# Fitting a helical minibinder to a polyketide cyclase

The site on this polyketide cyclase from Actinomycetota mixes leucines, valines and aromatic rings with charged side chains and exposed backbone. A binder must cover the oily surface while compensating the polar groups for the water it displaces. Here the candidate is a three-helix minibinder of 63 residues. All structures and binding outcomes are computed, not measured.

Target sequence: MADEYVFIDEWDVDAPLEAVFDALADARTYPEWWRPVYIAVQADCPPQVGCVSRHEFKGRLPYHLKTRSEIVRLERPRAFEVSVVGDLTGEGTWTLTPADGKVHVHFDWRVIADRPLLRVLTPVLRPVFRWNHSWSIKRAIEGLEPYARSRGGGAGA

Starting binder: EPPPRTLAGLSERFLRRFAAMSDDDLDEFQEDLLEVFRAAAREHGRSDAEARRSARLVNGFAV

Modelled complex:
């Protein structure tokens, strides 16, 4: 029986909607703004359904993980969904809503960790999992707005 | 401080340690975490390689 871990995060970004969406949907940008969580991302395609990107990332601990992320739904500039496999299996849904001149970001991340040792130790480690995720999301909150403003504001500078 | 004997006690200990750690302490915490997975692997008839892979997944919940 596979265990599913669900993380829901929401925040506001003061940047143009299309710039926010493009930064999130193009994972190749993550090492530039989602530091130090994303170490490297490679993809041979722009953001589109079926595009697979290869990710190397870390949380608060020094361990690195490697995954492949496929865009399975893309509704620019409002939503996209990814399916992730590799060191972990997961599904992510990003939804963007314009609100009061800003962009409201909603991230639904669901991780399936069907590993016997992880299952055994989850009761002990769940608080560490949640803290680690929150740490990573804070890095995204700090990095996304300046990056998106620099990309969306480049034409208007 | 001796390791707790229950999962509830282990959870409380890990939370206290993790919340209190500086960046300089994280390498030590990572090694302690690996040893917890190794002990669980020995108890459950699993390989050392599986222990190492599973310990890394703790960091996978970052994203």
């Amino acid at each position: 029986m596979a265990d599913e871990y669900v993380f829901i995060d929401e925040w506001d970004v003061d940047a143009p909607l299309e710039a926010v969406f493009d930064a999130l949907a193009d994972a190749r940008t993550y090492p530039e703004w989602w530091r130090p969580v994303y170490i490297a991302v490679q993809a041979d395609c722009p953001p589109q359904v079926g595009c697979v990107s290869r990710h190397e990332f870390k949380g608060r601990l020094p361990y690195h993980l490697k995954t492949r992320s496929e865009i399975v739904r893309l509704e620019r500039p409002r939503a996209f969904e990814v399916s992730v496999v590799g060191d972990l299996t997961g599904e992510g849904t990003w939804t963007l809503t314009p609100a009061d001149g800003k962009v409201h970001v909603h991230f639904d991340w669901r991780v399936i960790a069907d590993r016997p040792l992880l299952r055994v130790l989850t009761p002990v480690l769940r608080p560490v999992f949640r803290w680690n995720h929150s740490w990573s999301i804070k890095r995204a909150i700090e990095g996304l707005e300046p990056y998106a403003r620099s990309r969306g504001g480049g034409a208007g500078a | 401080e001796p390791p707790p004997r229950t999962l509830a006690g282990l959870s409380e200990r890990f939370l206290r340690r993790f919340a209190a750690m500086s960046d300089d302490d994280l390498d030590e915490f990572q090694e302690d975490l690996l040893e917890v997975f190794r002990a669980a692997a020995r108890e459950h008839g699993r390989s050392d390689a599986e222990a190492r892979r599973s310990a890394r997944l703790v960091n996978g919940f970052a994203v």

Each mutant is compared with the parent sequence, the best design so far, and its mutations are carried forward only if it becomes the new parent. Residues belong to the binder unless marked as the target's.

## Valine in place of Leu7, tyrosine in place of Arg46, alanine in place of Arg56

Leu7 in helix 1 touches target Val124, and the loop residue Arg46 lies against target Pro116 and Leu117. Arg56 in helix 3 meets the target's Tyr63 and His64 backbone and forms a salt bridge with its Asp87.

The mutant is a better predicted binder and becomes the parent. Tyr46 keeps the loop contacts, Val7 only grazes target Leu121, and Ala56 retains just target Tyr63, while Glu50 gains a salt bridge to target Arg115. A ring may suit the nonpolar patch better than arginine does, but no mutation is tested alone.

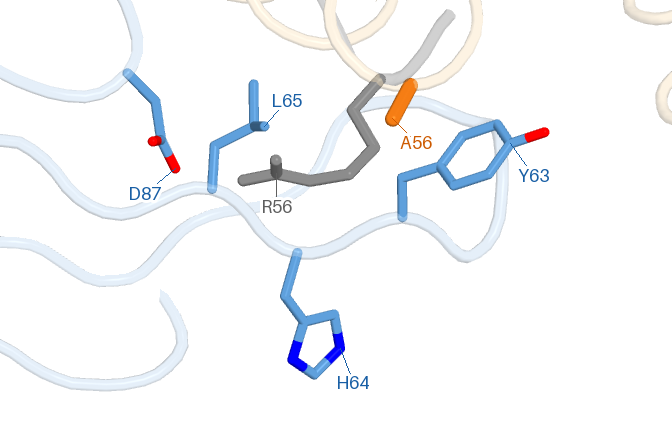
Alanine (orange) in place of Arg56 (gray), with target Tyr63, His64, Leu65 and Asp87 (blue). Here and below, any dashes link polar atoms that lie close in one sampled model; the text counts only contacts that most of the models share.

## Glycine in place of Phe14, tyrosine in place of Phe18

These helix 1 rings together cover target Leu125, Val128 and Trp131. The pair of mutations is expected to reduce affinity. Gly14 makes no lasting contact, and Tyr18 trades target Val128 for target Arg60 and Leu61. Glycine probably both uncovers hydrophobic surface and loosens the helix.

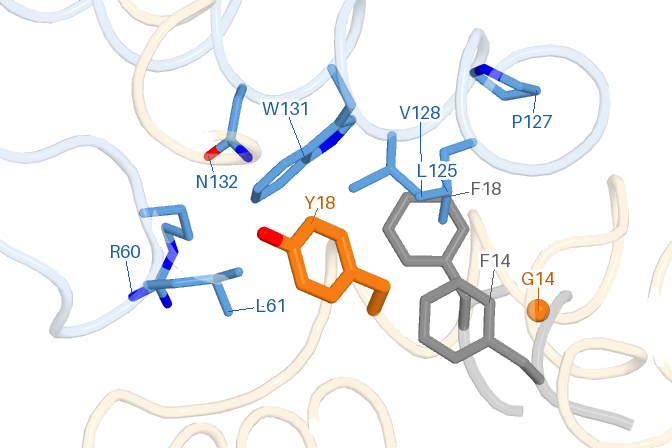
Glycine and tyrosine in place of Phe14 and Phe18, near target Leu125, Val128 and Trp131.

## Glutamate in place of Ser11, alanine in place of Gln30, isoleucine in place of Val58

Ser11 touches target Val124, Gln30 in helix 2 hydrogen-bonds to target Tyr63, and Val58 rests on target Phe129. A weaker binder is expected. Glu11 pairs with target Arg130, but Ala30 can hydrogen-bond only through its backbone, and position 58 loses a backbone hydrogen bond to target Asn132. The new salt bridge apparently cannot repay the losses.

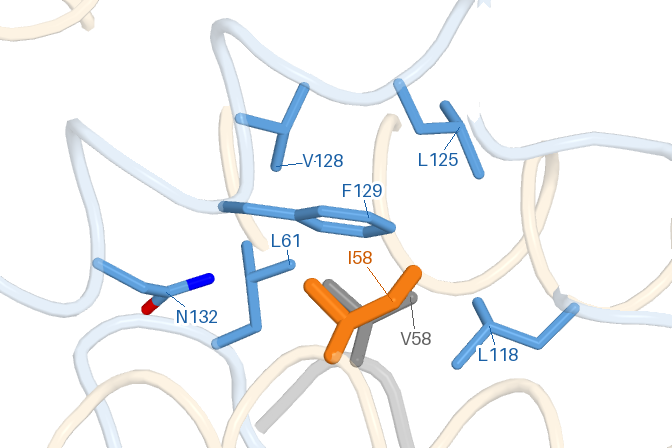
Isoleucine in place of Val58, near target Phe129 and Asn132.

## Lysine in place of Leu33, methionine in place of Phe61, glutamate in place of Val63

Leu33 in helix 2 brushes target Leu61 and Leu125. Phe61 in helix 3 sits among target Tyr5, Phe7, Val111 and Phe129, and the terminal Val63 meets target Tyr38 and Phe57.

This mutant is a far poorer predicted binder. It has no reliable placement on the target, plausibly because two charges now face nonpolar surfaces.

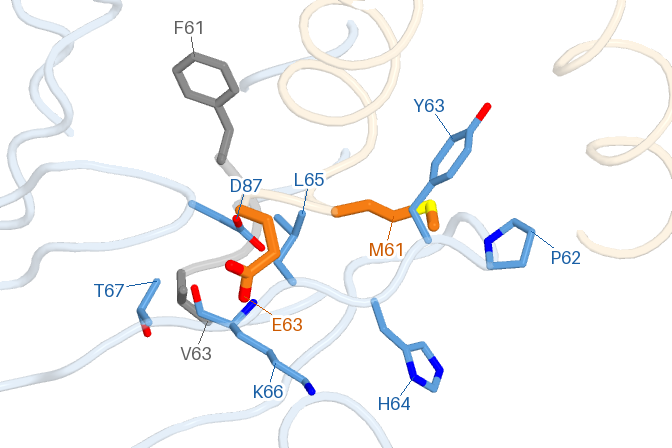
Methionine and glutamate in place of Phe61 and Val63, overlaid on the parent's pose, with target Tyr63, Leu65 and Asp87.

## Threonine in place of Leu57, methionine in place of Phe61

Leu57 in helix 3 lies against target Asp87 and Arg115, a turn before Phe61 and its aromatic pocket. The changes are predicted to diminish binding sharply. Thr57 touches target Leu118 instead, Met61 misses target Tyr5, and Ala62 loses its hydrogen bond to target Ser136. Flexible methionine may fill the pocket less well than a ring, and threonine is a poor helix former.

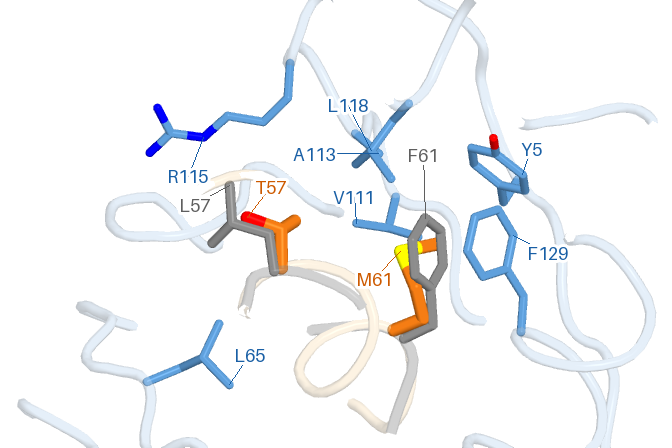
Threonine and methionine in place of Leu57 and Phe61, near target Tyr5, Arg115 and Phe129.

## Serine in place of Phe37, leucine in place of Phe61, isoleucine in place of Val63

Phe37 in helix 2 spans target Leu117, Leu118, Leu121 and Leu125, while Phe61 and Val63 meet the target's aromatic rings. A much weaker binder is expected, and its contacts cannot be modelled with confidence. Small, polar serine is unlikely to cover the leucine patch, although losing the Phe61 ring could matter as much.

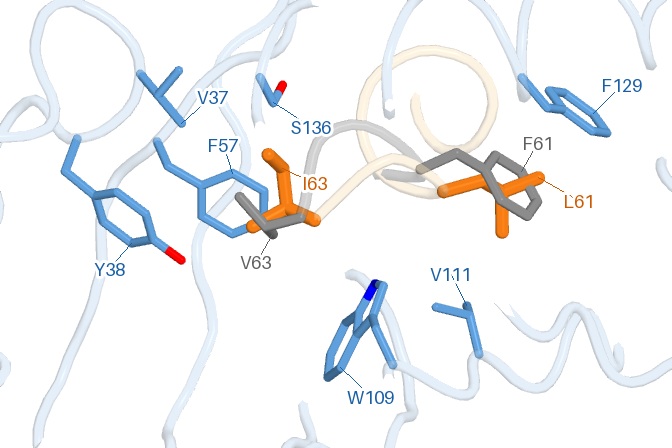
Leucine and isoleucine in place of Phe61 and Val63, near target Tyr38, Phe57 and Phe129.

## Tryptophan in place of Glu50, tyrosine in place of Ala55, glutamate in place of Leu57

Along helix 3, Glu50 pairs with target Arg115, Ala55 grazes target Tyr63, and Leu57 adjoins target Asp87. Predicted affinity falls steeply, and no trustworthy complex emerges. A lost salt bridge, added bulk and repulsion between Glu57 and the target's aspartate are all possible causes.

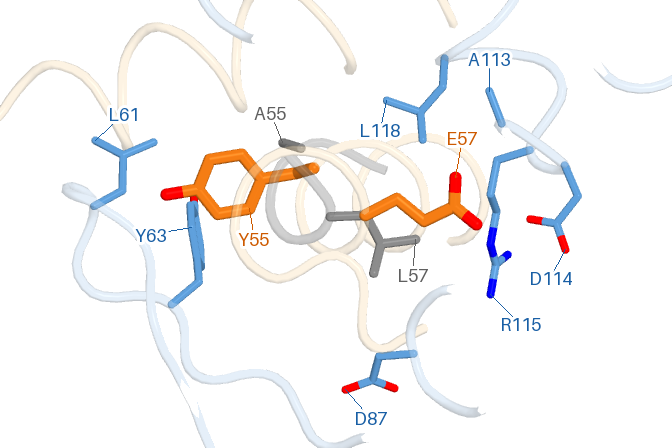
Tyrosine and glutamate in place of Ala55 and Leu57, overlaid on the parent's pose, with target Tyr63, Asp87 and Arg115.

## Phenylalanine in place of Gln30, arginine in place of Ser54

Gln30 lies over target Pro62 and Tyr63, and Ser54 in helix 3 touches target Leu117. These mutations are expected to reduce affinity greatly. The binding geometry is too uncertain to interpret, but both side chains grow and may crowd the interface.

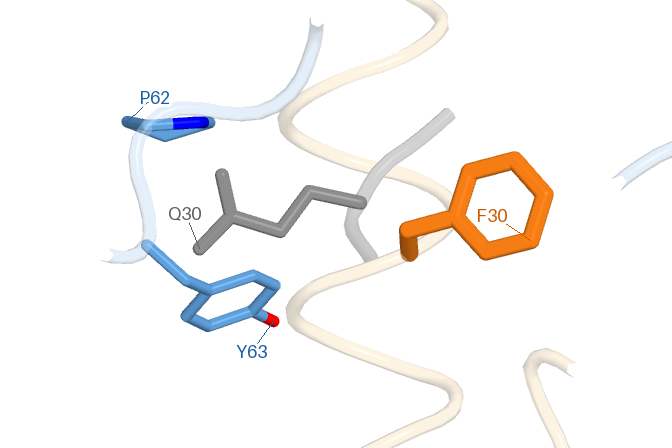
Phenylalanine in place of Gln30, overlaid on the parent's pose, with target Pro62 and Tyr63.

## Asparagine in place of Asp23, leucine in place of Ala40

In helix 2, Asp23 forms a salt bridge with target Arg60, and Ala40 touches target Leu121. The result is a poorer predicted binder. Leu40 also reaches target Val120, but Val36 leaves target Leu121, and Asn23 offers the arginine only a hydrogen bond. Losing the charge pair may outweigh the added packing.

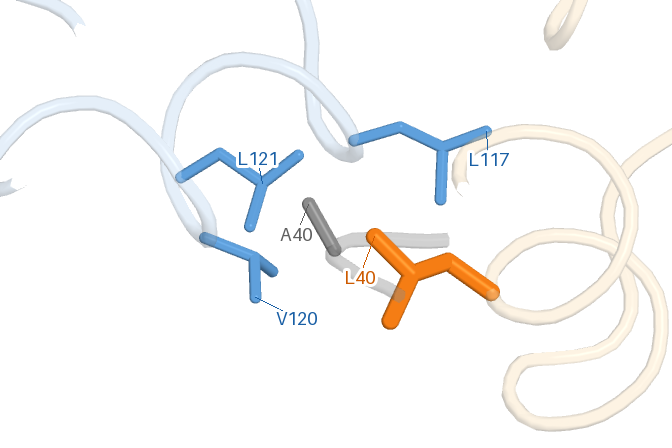
Leucine in place of Ala40, with the parent overlaid on the mutant's pose, near target Leu117, Val120 and Leu121.

## Valine in place of Phe18, phenylalanine in place of Gln30, glycine in place of Ala62

Phe18 covers target Val128 and Trp131, while Gln30 and the Ala62 backbone hydrogen-bond to target Tyr63 and Ser136, respectively. Binding is predicted to diminish greatly. Val18 keeps only the tryptophan, and both hydrogen bonds disappear. Phenylalanine lacks glutamine's polar group, and glycine may fray the end of helix 3.

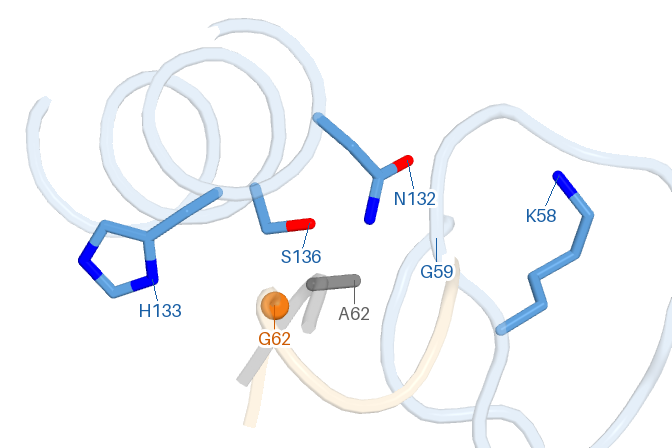
Glycine in place of Ala62, near target Asn132, His133 and Ser136.

## Tyrosine in place of Phe18, leucine in place of Phe29, glutamine in place of Glu50

Phe18 and the helix 2 residue Phe29 both touch target Trp131, and Glu50 pairs with target Arg115. The mutant is expected to be a far weaker binder. Tyr18 gains a hydrogen bond to target Asn132 but again leaves target Val128. Leu29 loses the tryptophan and Gln50 the salt bridge, so the costs probably accumulate.

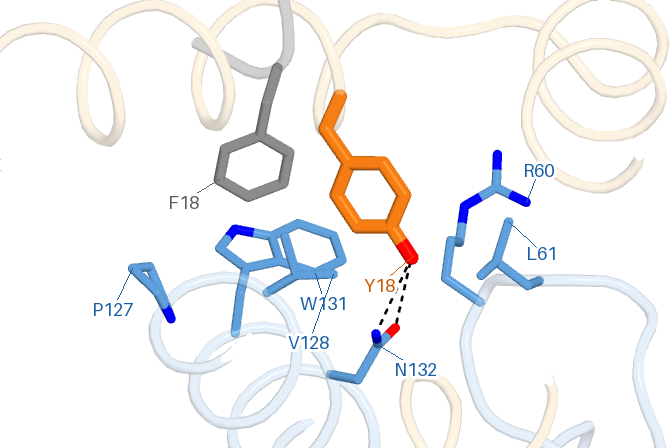
Tyrosine in place of Phe18, near target Val128, Trp131 and Asn132.

## Arginine in place of Ala8, glutamate in place of Ala56

Ala8 in helix 1 has no stable partner on the target, and Ala56 touches target Tyr63. Together the mutations are expected to enhance affinity, and both enter the parent sequence. The contacts do not explain why: neither residue gains a partner, and Phe61 loses a backbone-to-backbone hydrogen bond with target His133.

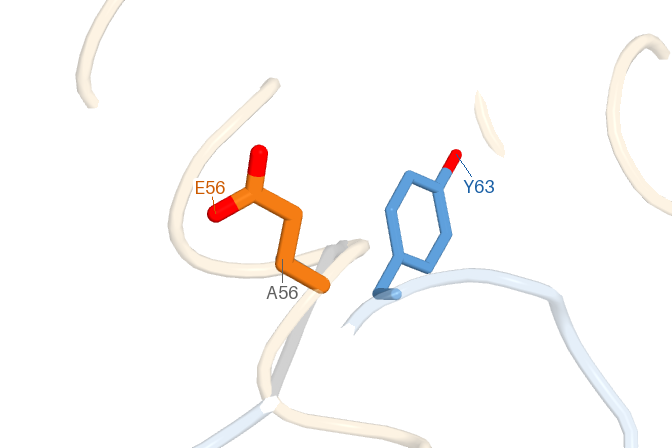
Glutamate in place of Ala56, beside target Tyr63.

## Tryptophan in place of Phe18, lysine in place of Leu57

Phe18 now covers target Pro127, Val128 and Trp131, and Leu57 still meets target Asp87 and Arg115. This is a poorer predicted binder. Trp18 keeps the same partners. Lys57 hydrogen-bonds to the aspartate's backbone but brings positive charge close to the arginine, a likely penalty.

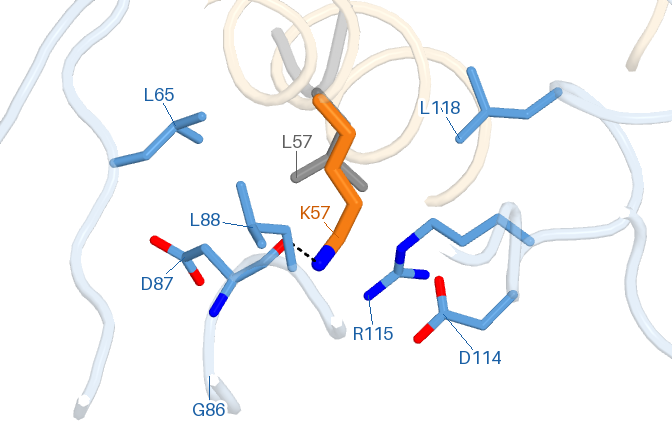
Lysine in place of Leu57, near target Asp87 and Arg115.

## Glutamate in place of Asp23, threonine in place of Ala41

Asp23 pairs with target Arg60, while Ala41, farther along helix 2, skims target Leu117. The changes are predicted to diminish binding. Both contacts persist, so the cause is unclear, though Leu26 loses target Trp131 and Ala62 loses a hydrogen bond to target His133.

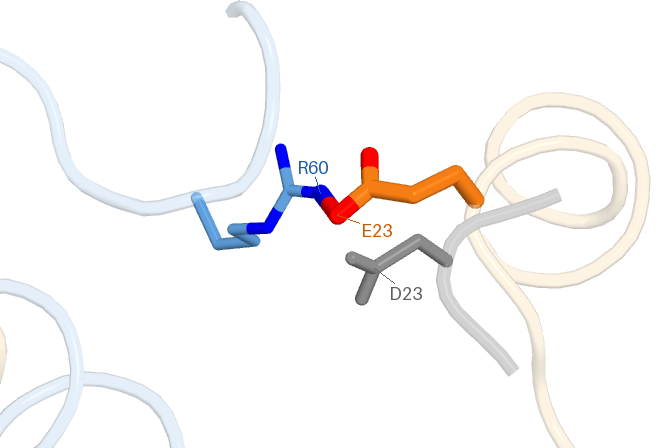
Glutamate in place of Asp23, beside target Arg60.

## Leucine in place of Phe18, alanine in place of Glu56

Phe18 lies across target Pro127, Val128 and Trp131, and Glu56 against target Tyr63. A weaker binder is expected. Leu18 holds only the tryptophan, while Ala56 keeps the tyrosine. Reduced coverage, removal of the negative charge, or both may be responsible.

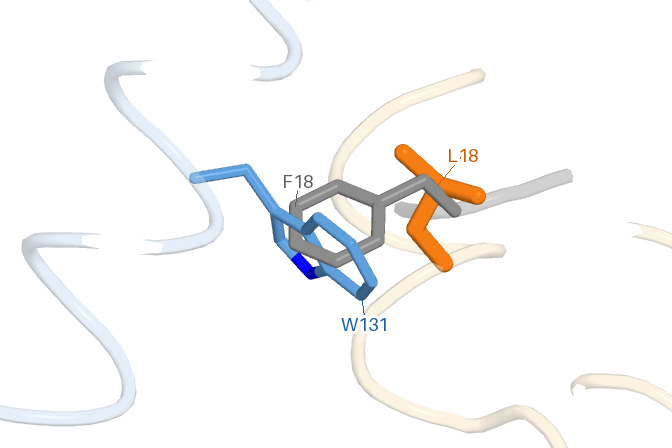
Leucine in place of Phe18, with the parent overlaid on the mutant's pose, beside target Trp131.

## Leucine in place of Phe18, valine in place of Gln30

Phe18 starts on the same patch, and Gln30 contacts target Pro62 and Tyr63. Predicted binding is essentially unchanged, and the parent stays. Leu18 here retains target Val128 as well as Trp131, while Val30 keeps only target Pro62. Leucine thus seems tolerable, which suggests that removing Glu56 contributes to the preceding loss.

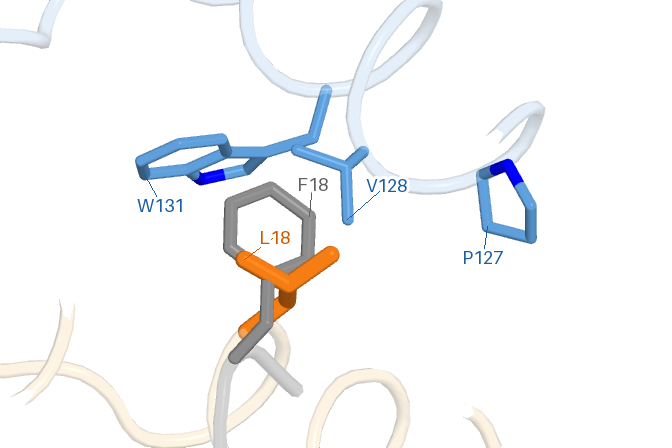
Leucine in place of Phe18, with the parent overlaid on the mutant's pose, near target Pro127, Val128 and Trp131.

## Leucine in place of Phe14, glutamate in place of Asp23

Phe14 rests on target Val124 and Val128, and Asp23 pairs with target Arg60. These mutations are predicted to boost binding, and both are kept. Glu23 preserves the salt bridge. Leu14 only brushes target Leu125, but Leu33 now settles against that residue and Leu57 reaches target Leu65. Because Glu23 also occurs in a poorer mutant, leucine may be the useful change, letting neighbours repack while supporting the helix as glycine cannot.

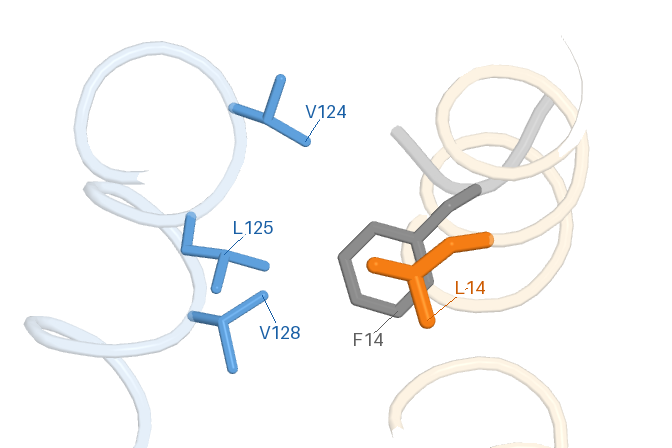
Leucine in place of Phe14, near target Val124, Leu125 and Val128.

## Aspartate in place of Met21, arginine in place of Leu57, lysine in place of Asn59

The loop residue Met21 touches target Trp131, and Leu57 meets target Leu65, Asp87 and Arg115. Asn59 in helix 3 hydrogen-bonds to target Asn132 and the backbone of target Leu61 and Tyr63.

The mutant is a much poorer predicted binder. Arg57 and Lys59 form salt bridges with target Asp114 and Asp87, respectively, but Asp21 has no lasting contact, Arg53 loses its bridge to target Asp87, and the asparagine's hydrogen bonds vanish. New ion pairs seem a poor exchange for fitted hydrogen bonds and nonpolar packing.

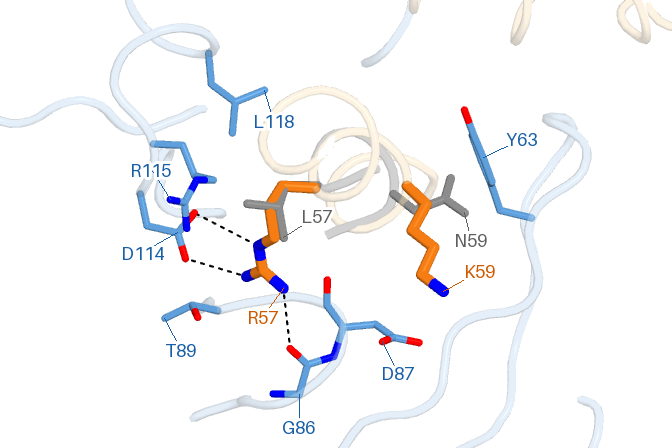
Arginine and lysine in place of Leu57 and Asn59, with the parent overlaid on the mutant's pose, near target Asp87 and Asp114.

## The resulting design and what the site favors

The best design carries Val7, Arg8, Leu14, Glu23, Tyr46 and Glu56, and is a far better predicted binder than the starting one.

Final sequence: EPPPRTVRGLSERLLRRFAAMSEDDLDEFQEDLLEVFRAAAREHGYSDAEARRSAELVNGFAV

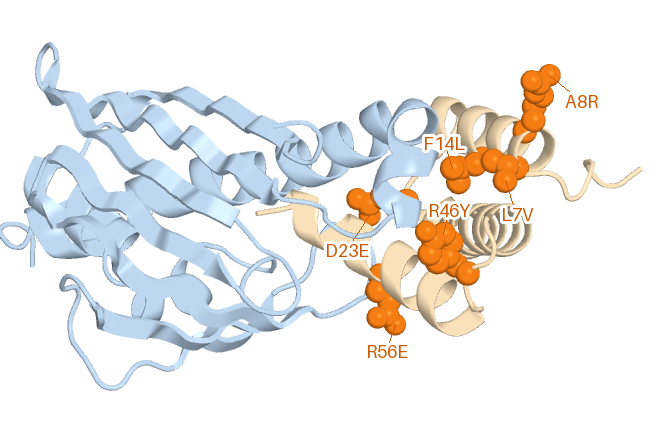
The final complex, with the target pale blue, the binder pale orange and the changed side chains as orange spheres.

The predictions favor a hydrophobic core: Phe61 in the aromatic pocket, Phe37 across the leucine patch, leucine at 57 and valine at 63. Nonpolar residues at 18, 21, 26 and 29 cover the surface around target Val128 and Trp131. The favored polar groups are Asn59 facing the target's backbone and acids at 23 and 50 opposite target Arg60 and Arg115. Leucine at 14, tyrosine at 46 and glutamate at 56 also accompany predicted gains.

The predictions disfavor replacing the rings at 37 and 61, or introducing charged or polar residues at 57, phenylalanine at 30, or glycine in the helices. They also disfavor new salt bridges gained at the expense of existing contacts. Because every mutant combines mutations, each preference remains an inference.